The target was a DUF7674 domain-containing protein from Bacteroidota. Its site was a largely helical surface, where hydrophobic side chains lay among charged ones beside a short loop, and the binder was a 119-residue nanobody.

Target sequence: MNDFEKLDIFISKIVKDKLYEMVPEYSYYENEETGIYFFMNEFTSALIDEIEQSQSNKFIDNSFEFINSLGESHNLEIVNIVKVGVLEILYTSEKLKREKIEELLSEKLKPIFRSFSKYYY

Starting nanobody: EVQLVESGGGLVQPGGSLRLSCAASGRNSRLNVVGWFRQAPGQEREFVALITVRDGSTDYSDSAKGRFTISRDNAKNTVYLQMNSLKPEDTGVYFCAADIDTKVLLIYWGQGTQVTVSS

Modelled complex:
Amino acid sequence: MNDFEKLDIFISKIVKDKLYEMVPEYSYYENEETGIYFFMNEFTSALIDEIEQSQSNKFIDNSFEFINSLGESHNLEIVNIVKVGVLEILYTSEKLKREKIEELLSEKLKPIFRSFSKYYY
Amino acid sequence: EVQLVESGGGLVQPGGSLRLSCAASGRNSRLNVVGWFRQAPGQEREFVALITVRDGSTDYSDSAKGRFTISRDNAKNTVYLQMNSLKPEDTGVYFCAADIDTKVLLIYWGQGTQVTVSS
Repeated sequence: MNDFEKLDIFISKIVKDKLYEMVPEYSYYENEETGIYFFMNEFTSALIDEIEQSQSNKFIDNSFEFINSLGESHNLEIVNIVKVGVLEILYTSEKLKREKIEELLSEKLKPIFRSFSKYYY
Repeated sequence: EVQLVESGGGLVQPGGSLRLSCAASGRNSRLNVVGWFRQAPGQEREFVALITVRDGSTDYSDSAKGRFTISRDNAKNTVYLQMNSLKPEDTGVYFCAADIDTKVLLIYWGQGTQVTVSS
């Protein structure tokens, strides 16, 4: 067992705990084996559904504050969790307008979000 | 600004016990997720244990489970690692790492404390 596998557990726990703290509106039953990317995909799916139903509410506002706070991390793994687990899903969703999503992102995350144009039409 | 300081390391015989402490200093330095890691000479740093302050949940490496206990004293903003039944292979420098309650998610590392298990 190498240290990198166990550091992933620590990083995953940090990200999950931050979500529960910052987004108390989000409820998700988790078992201890839920991987961080699956966890973040489920969160993002719930966020997409909420955005589709309303223009703004507390869940949406808190969710973007959380997403943006992760984007400020100096830890490249945390930033990648945001990029792949959240931003890519937001970018490719047929239910959302990319311009409106971009407006909610921090200045650090905007160029990462726009970079998906290289891979998706 | 914020510093993590480990203490409690030392020399102990096989089968012995040590209690390590990780304390955070500074205003608004409430610990959120705290992990202990260790590094033996010539080895990569490895995970030992973590605790999530919000719900008290813990996780342990296979080598630590059953022998080590991680705990927290919220009043002292301190996390402890109780290490029992120590073995020579537990020898190394022990580091704490923490997510501290700030607007920007930052991971802080301590400087480490030496644990030596030898007869």

Both chains are numbered sequentially, with no antibody numbering scheme. All structures and effects on binding described here were predicted computationally, and none was measured at the bench.

## Design 1: D99L

The nanobody's Asp99, in CDR3, rested against target Ile14, near the like-charged Asp17. With leucine there, the design ranked far worse than the start, and no reliable binding arrangement emerged. Removing a possible repulsion was evidently not enough, and the position may need a small polar side chain.

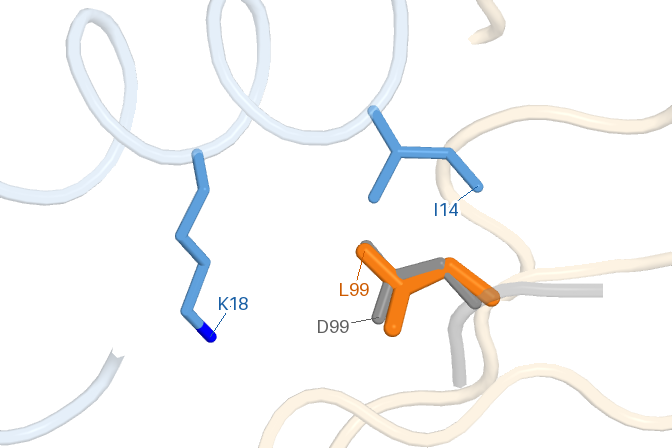
D99L beside target Ile14 and Lys18, with the old side chain gray, the new one orange and target residues blue, as in all close-ups. These views use one predicted model apiece and draw its polar contacts as dashes; the discussion ignores those that don't recur across predictions.

## Design 2: V33L

Val33 of CDR1 sat against the target's Phe10, Lys13, Ile14 and Asp17. Lengthening it to leucine ranked worse, so the starting sequence remained the working design. The complex could not be modelled with confidence, perhaps because such an enclosed position had no room for another carbon.

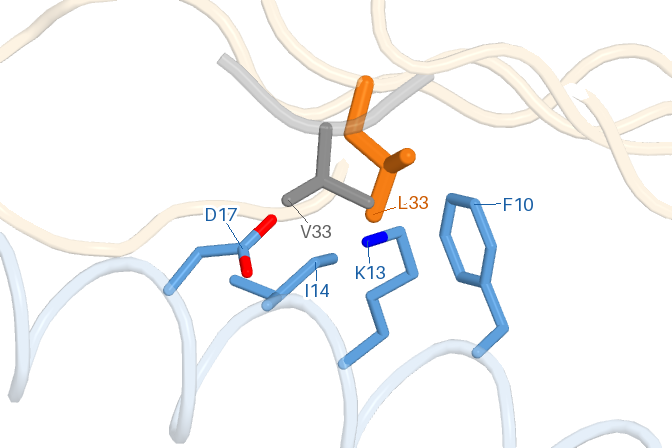
V33L among target Phe10, Lys13, Ile14 and Asp17.

## Design 3: L106E

In CDR3, Leu106 leaned on His74 of the target loop. Glutamate ranked better and was carried into the working design. It lay against Ser73 and His74 and hydrogen-bonded to both the backbone and side chain of the histidine. The likely gain was that a carboxylate could accept hydrogen bonds from this polar loop, which leucine could not.

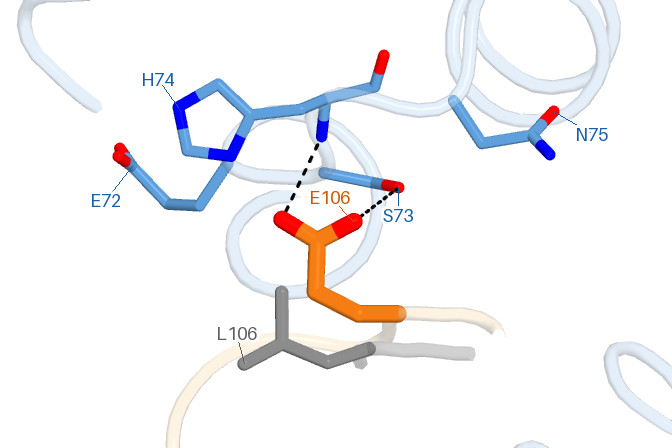
L106E beside the target stretch from Glu72 to Asn75.

## Design 4: R54Q+L105N

Arg54 of CDR2 formed a salt bridge with target Asp17. Leu105 of CDR3 touched Ile14, Leu70 and Ile78, and its backbone bonded to Ser73. The pair of mutations ranked far worse, leaving no trustworthy model of the complex. An amide probably suited that hydrophobic patch poorly, although its effect could not be separated from the removal of the arginine.

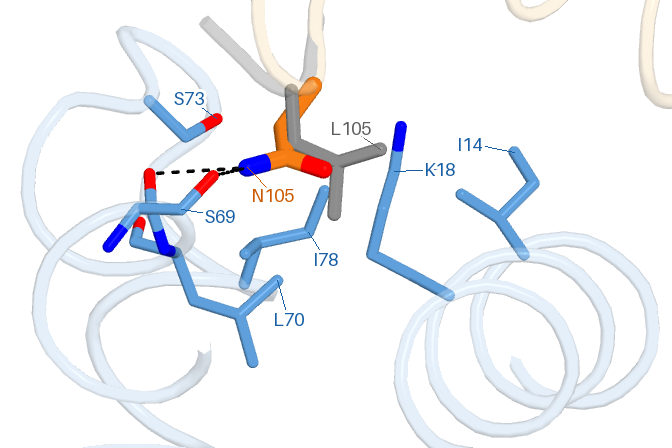
L105N with target Ile14, Lys18, Leu70, Ser73 and Ile78.

## Design 5: N28G

Asn28 in CDR1 had no consistent contact with the target. Glycine left the ranking essentially unchanged and was not kept. It made no contact either. Elsewhere, binder Asp59 paired with target Lys13 and binder Ile107 reached Ile78, without evident benefit.

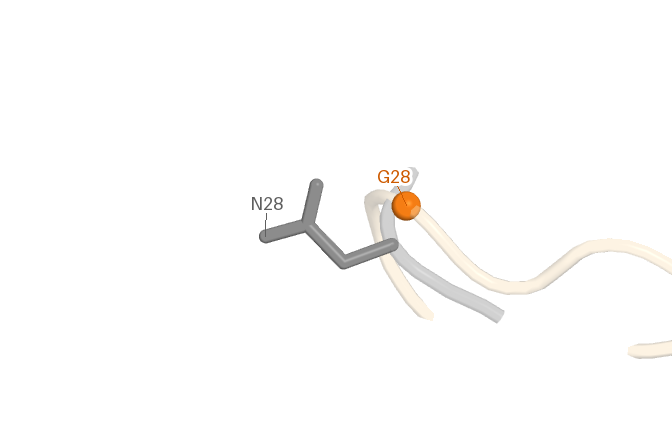
N28G, with no target residue near enough to draw.

## Design 6: E106P

Glu106 lay along target Ser73 and His74, hydrogen-bonding to the latter. The proline version ranked far worse. Position 106 lost its hold on the target, and neighboring Leu105 came away from Ile14. Proline has no polar side chain and restricts the backbone, so it may have distorted CDR3 as well.

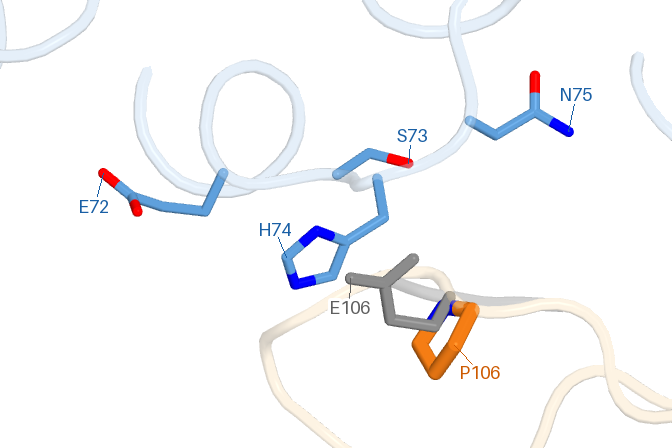
E106P next to target Glu72, Ser73, His74 and Asn75.

## Design 7: L50F+D59Y+I107F

In CDR2, Leu50 touched target Phe10 and Lys13, and Asp59 lay near the like-charged Glu33. Ile107 of CDR3 covered Phe10, Ile11 and Ile14. Making all three aromatic ranked worse. Both phenylalanines retained the old partners, Phe50 added Ile9, and Tyr59 only grazed Ile9. The contacts did not explain the decline, though crowding was a possibility.

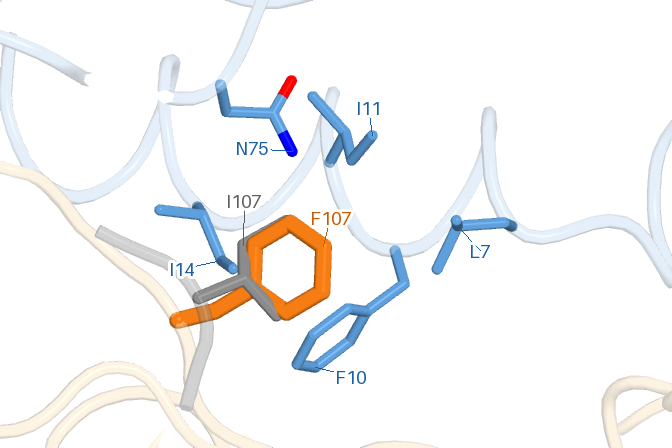
I107F against target Leu7, Phe10, Ile11 and Ile14.

## Design 8: V53A+R54H

Val53 of CDR2 made no lasting contact, while Arg54 held its salt bridge to target Asp17. This combination ranked better, and both mutations joined the working design. Ala53 and His54 made backbone hydrogen bonds to Asp17, and the histidine rested on Tyr20. Binder Thr52 left Asp17, while Asp99 traded its proximity to that acid for a salt bridge with Lys18. The loops seemed to have settled more favorably, but neither mutation could be credited individually.

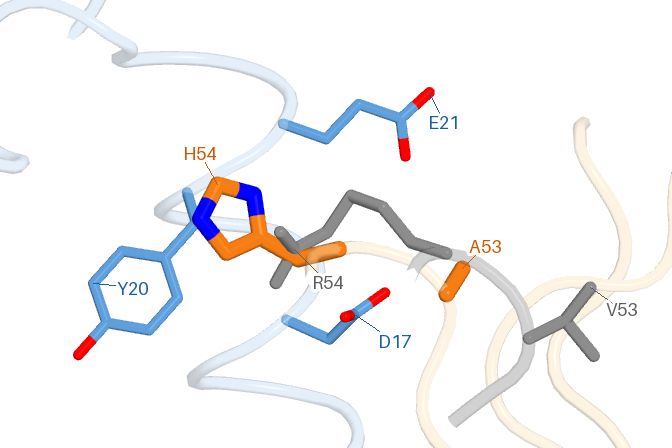
V53A+R54H near target Asp17, Tyr20 and Glu21.

## Design 9: L105I

Leu105 now contacted target Ile14, Lys18, Leu70 and Ile78, with its backbone bonded to Ser73. Isoleucine ranked about level, and the working design stood. It kept Lys18, Leu70 and the backbone bond but lost Ile14 and Ile78. The Asp99 salt bridge also disappeared, while framework Arg45 gained a backbone bond to target Asp3. A hydrophobic residue of the same size was apparently an adequate substitute.

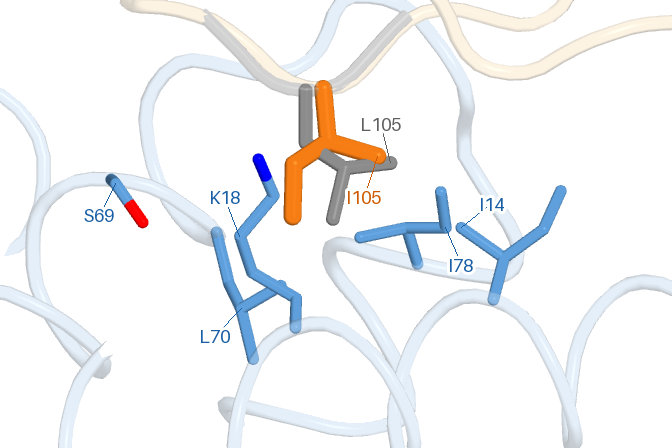
L105I surrounded by target Ile14, Lys18, Leu70 and Ile78.

## Design 10: H54L+D99F+E106N

His54 engaged target Asp17 and Tyr20, Asp99 met Ile14 and Lys18, and Glu106 held Ser73 and His74. Replacing them together ranked far worse. Leu54 shifted to Lys13, and binder Val33 and Ala53 lost Asp17. Phe99 spread over Leu7, Ile11 and Ile14, while Asn106 still hydrogen-bonded to the loop. As with D99L, a hydrophobic residue at 99 accompanied a steep decline, though any of these mutations could have contributed.

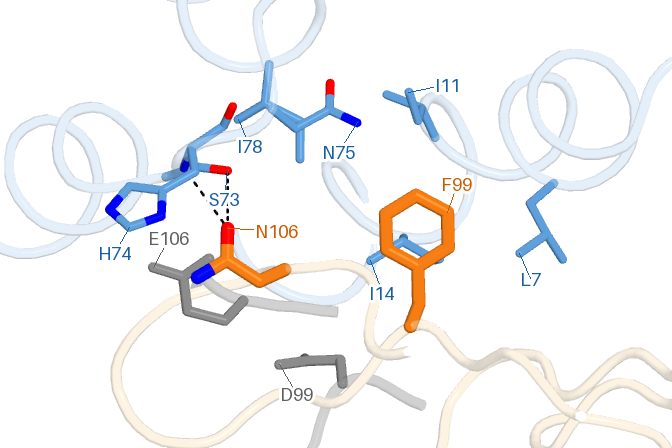
D99F+E106N with target Leu7, Ile11, Ile14, Ser73 and His74.

## Design 11: V34L+D101S+L105Y

Val34 of CDR1 just brushed target Phe10, Asp101 of CDR3 sat near the like-charged Glu21, and Leu105 occupied the patch between Ile14 and Leu70. The design ranked far worse and gave no dependable docking. Tyrosine may have been too large for that patch, but the other mutations were not tested separately.

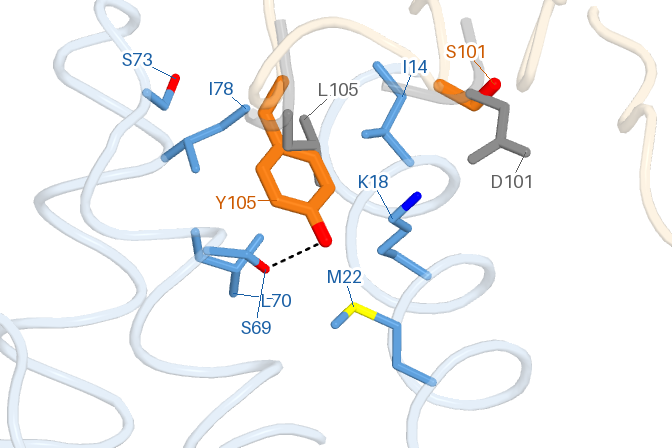
D101S+L105Y near target Ile14, Lys18, Met22 and Leu70.

## Design 12: H54R+L105I+E106D

His54 contacted target Asp17 and Tyr20, Leu105 lay in its hydrophobic patch, and Glu106 bonded to His74. The ranking hardly moved with these mutations, and none was retained. Arg54 restored the Asp17 salt bridge while keeping the backbone bond and Tyr20. Ile105 behaved as it had alone, and Asp106 hydrogen-bonded to Ser73 and His74. Each replacement seemed to preserve enough of the original chemistry.

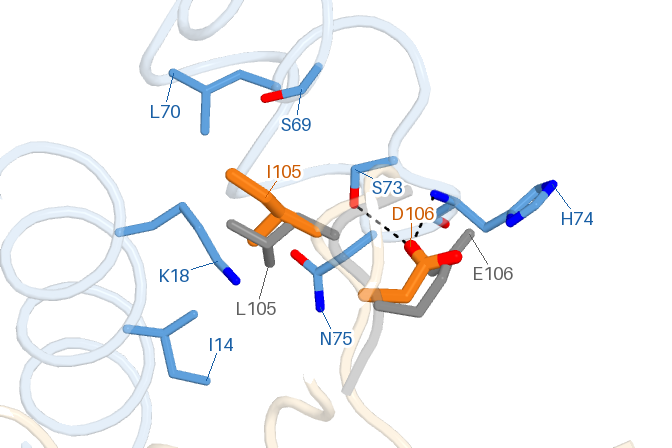
L105I+E106D beside target Lys18, Leu70, Ser73 and His74.

## Design 13: T52V

Thr52 of CDR2 rested on target Lys13. Valine, similar in shape but lacking the hydroxyl, ranked worse and was set aside. It still touched Lys13, but Ala53 and His54 lost their backbone bonds to Asp17, and His54 left Tyr20 while forming a different bond to Asp17. In this sequence, the hydroxyl may have helped position CDR2.

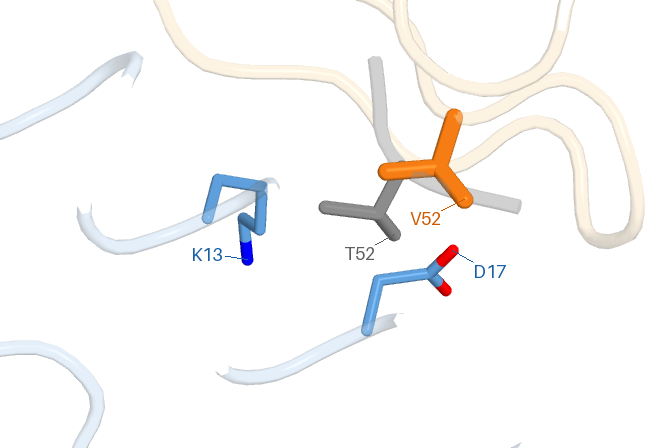
T52V alongside target Lys13 and Asp17.

## Design 14: T52V+D99N+L105I

Thr52 touched target Lys13, Asp99 met Ile14 and paired with Lys18, and Leu105 bridged Ile14, Lys18, Leu70 and Ile78. Together the mutations ranked better, giving a new working design. Val52 stayed on Lys13, Asn99 kept Ile14 without the salt bridge, and Ile105 held all the leucine's partners plus Val15. Target Asp17 lost its backbone bonds from CDR2 but gained hydrogen bonds from binder Asn32 and His54.

Alone, T52V had ranked worse and L105I level, which pointed to D99N or to the combination. Asparagine plausibly preserved the size and polarity of position 99 while removing a negative charge from the neighborhood of Asp17.

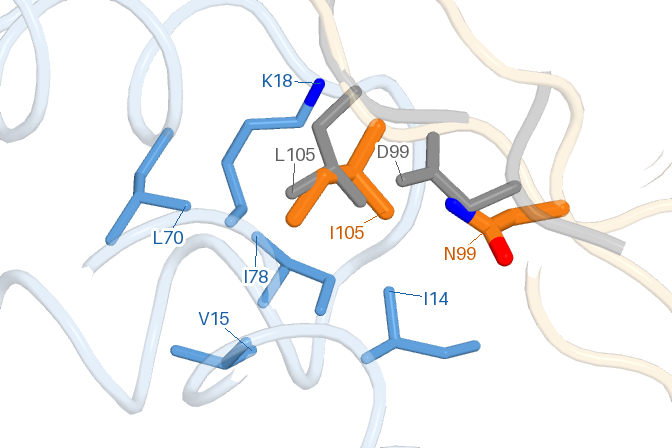
D99N+L105I with target Ile14, Val15, Lys18, Leu70 and Ile78.

## Design 15: D59A+V104L+E106R

Asp59 only skimmed target Ile9, Val104 of CDR3 lay on Glu72 and Ser73, and Glu106 gripped His74. This set ranked far worse. Ala59 made no stable contact, Leu104 kept only Glu72, and Arg106 scarcely reached His74. Binder Ile105 and Ile107 also lost Val15 and Ile11, respectively. Losing the hydrogen bonds at 106 was a likely contributor, though it was not isolated here.

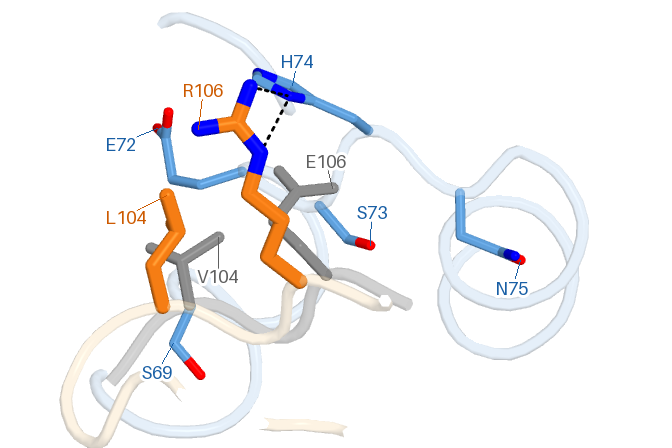
V104L+E106R facing target Glu72, Ser73 and His74.

## Design 16: V104T+I107T

Val104 contacted target Glu72 and Ser73, and Ile107 covered Phe10, Ile11 and Ile14. With threonine at both, the design ranked far worse. Thr104 disengaged, and Thr107 exchanged its hydrophobic partners for a hydrogen bond to Asn75. Binder Ile105 lost Ile14, and the hold on Asp17 loosened. The new bond probably could not compensate for the lost nonpolar packing.

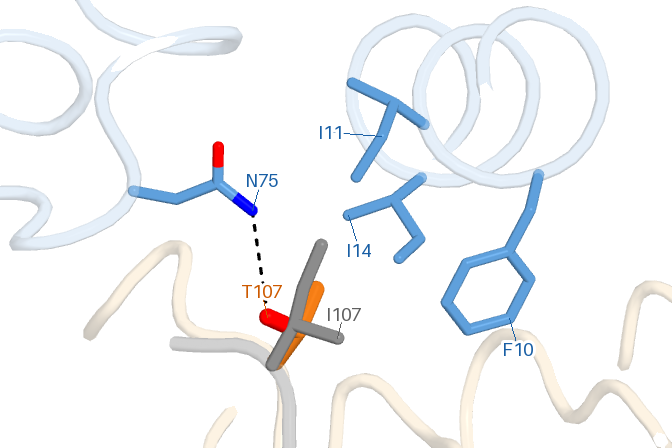
I107T near target Phe10, Ile11, Ile14 and Asn75.

## What the predictions favored

Design 14 was the best overall, carrying T52V+V53A+R54H+D99N+L105I+L106E. It ranked far better than the start, and its predicted interface was moderately confident.

Final nanobody: EVQLVESGGGLVQPGGSLRLSCAASGRNSRLNVVGWFRQAPGQEREFVALIVAHDGSTDYSDSAKGRFTISRDNAKNTVYLQMNSLKPEDTGVYFCAANIDTKVIEIYWGQGTQVTVSS

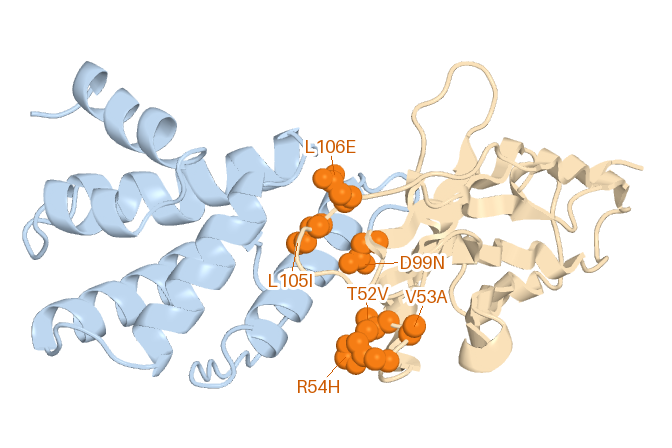
The whole final complex, with the target pale blue, the binder pale orange and side chains differing from the start as orange spheres.

The predictions favored covering the target's Leu7, Phe10, Ile11 and Ile14 with hydrophobic side chains, supplied by binder Val33, Ala97 and Ile107 and by framework Phe37 and Trp109. Leucine or isoleucine at binder position 105 suited the adjoining patch around Leu70 and Ile78, with its backbone bonded to Ser73 and Val104 alongside.

Around that core, they favored polar partners: an acid at binder position 106 for the target's His74 loop, histidine or arginine at 54 for Asp17, and a small polar residue at 99, asparagine in the best design. Valine at 52 was favored only in combination.

The clearest things to avoid were leucine at 33 or 99 and proline at 106, each of which ranked lower on its own. On the weaker evidence of combined mutations, the predictions also disfavored aromatic residues at 50, 99, 105 and 107, polar ones at 104, 105 and 107, and arginine at 106.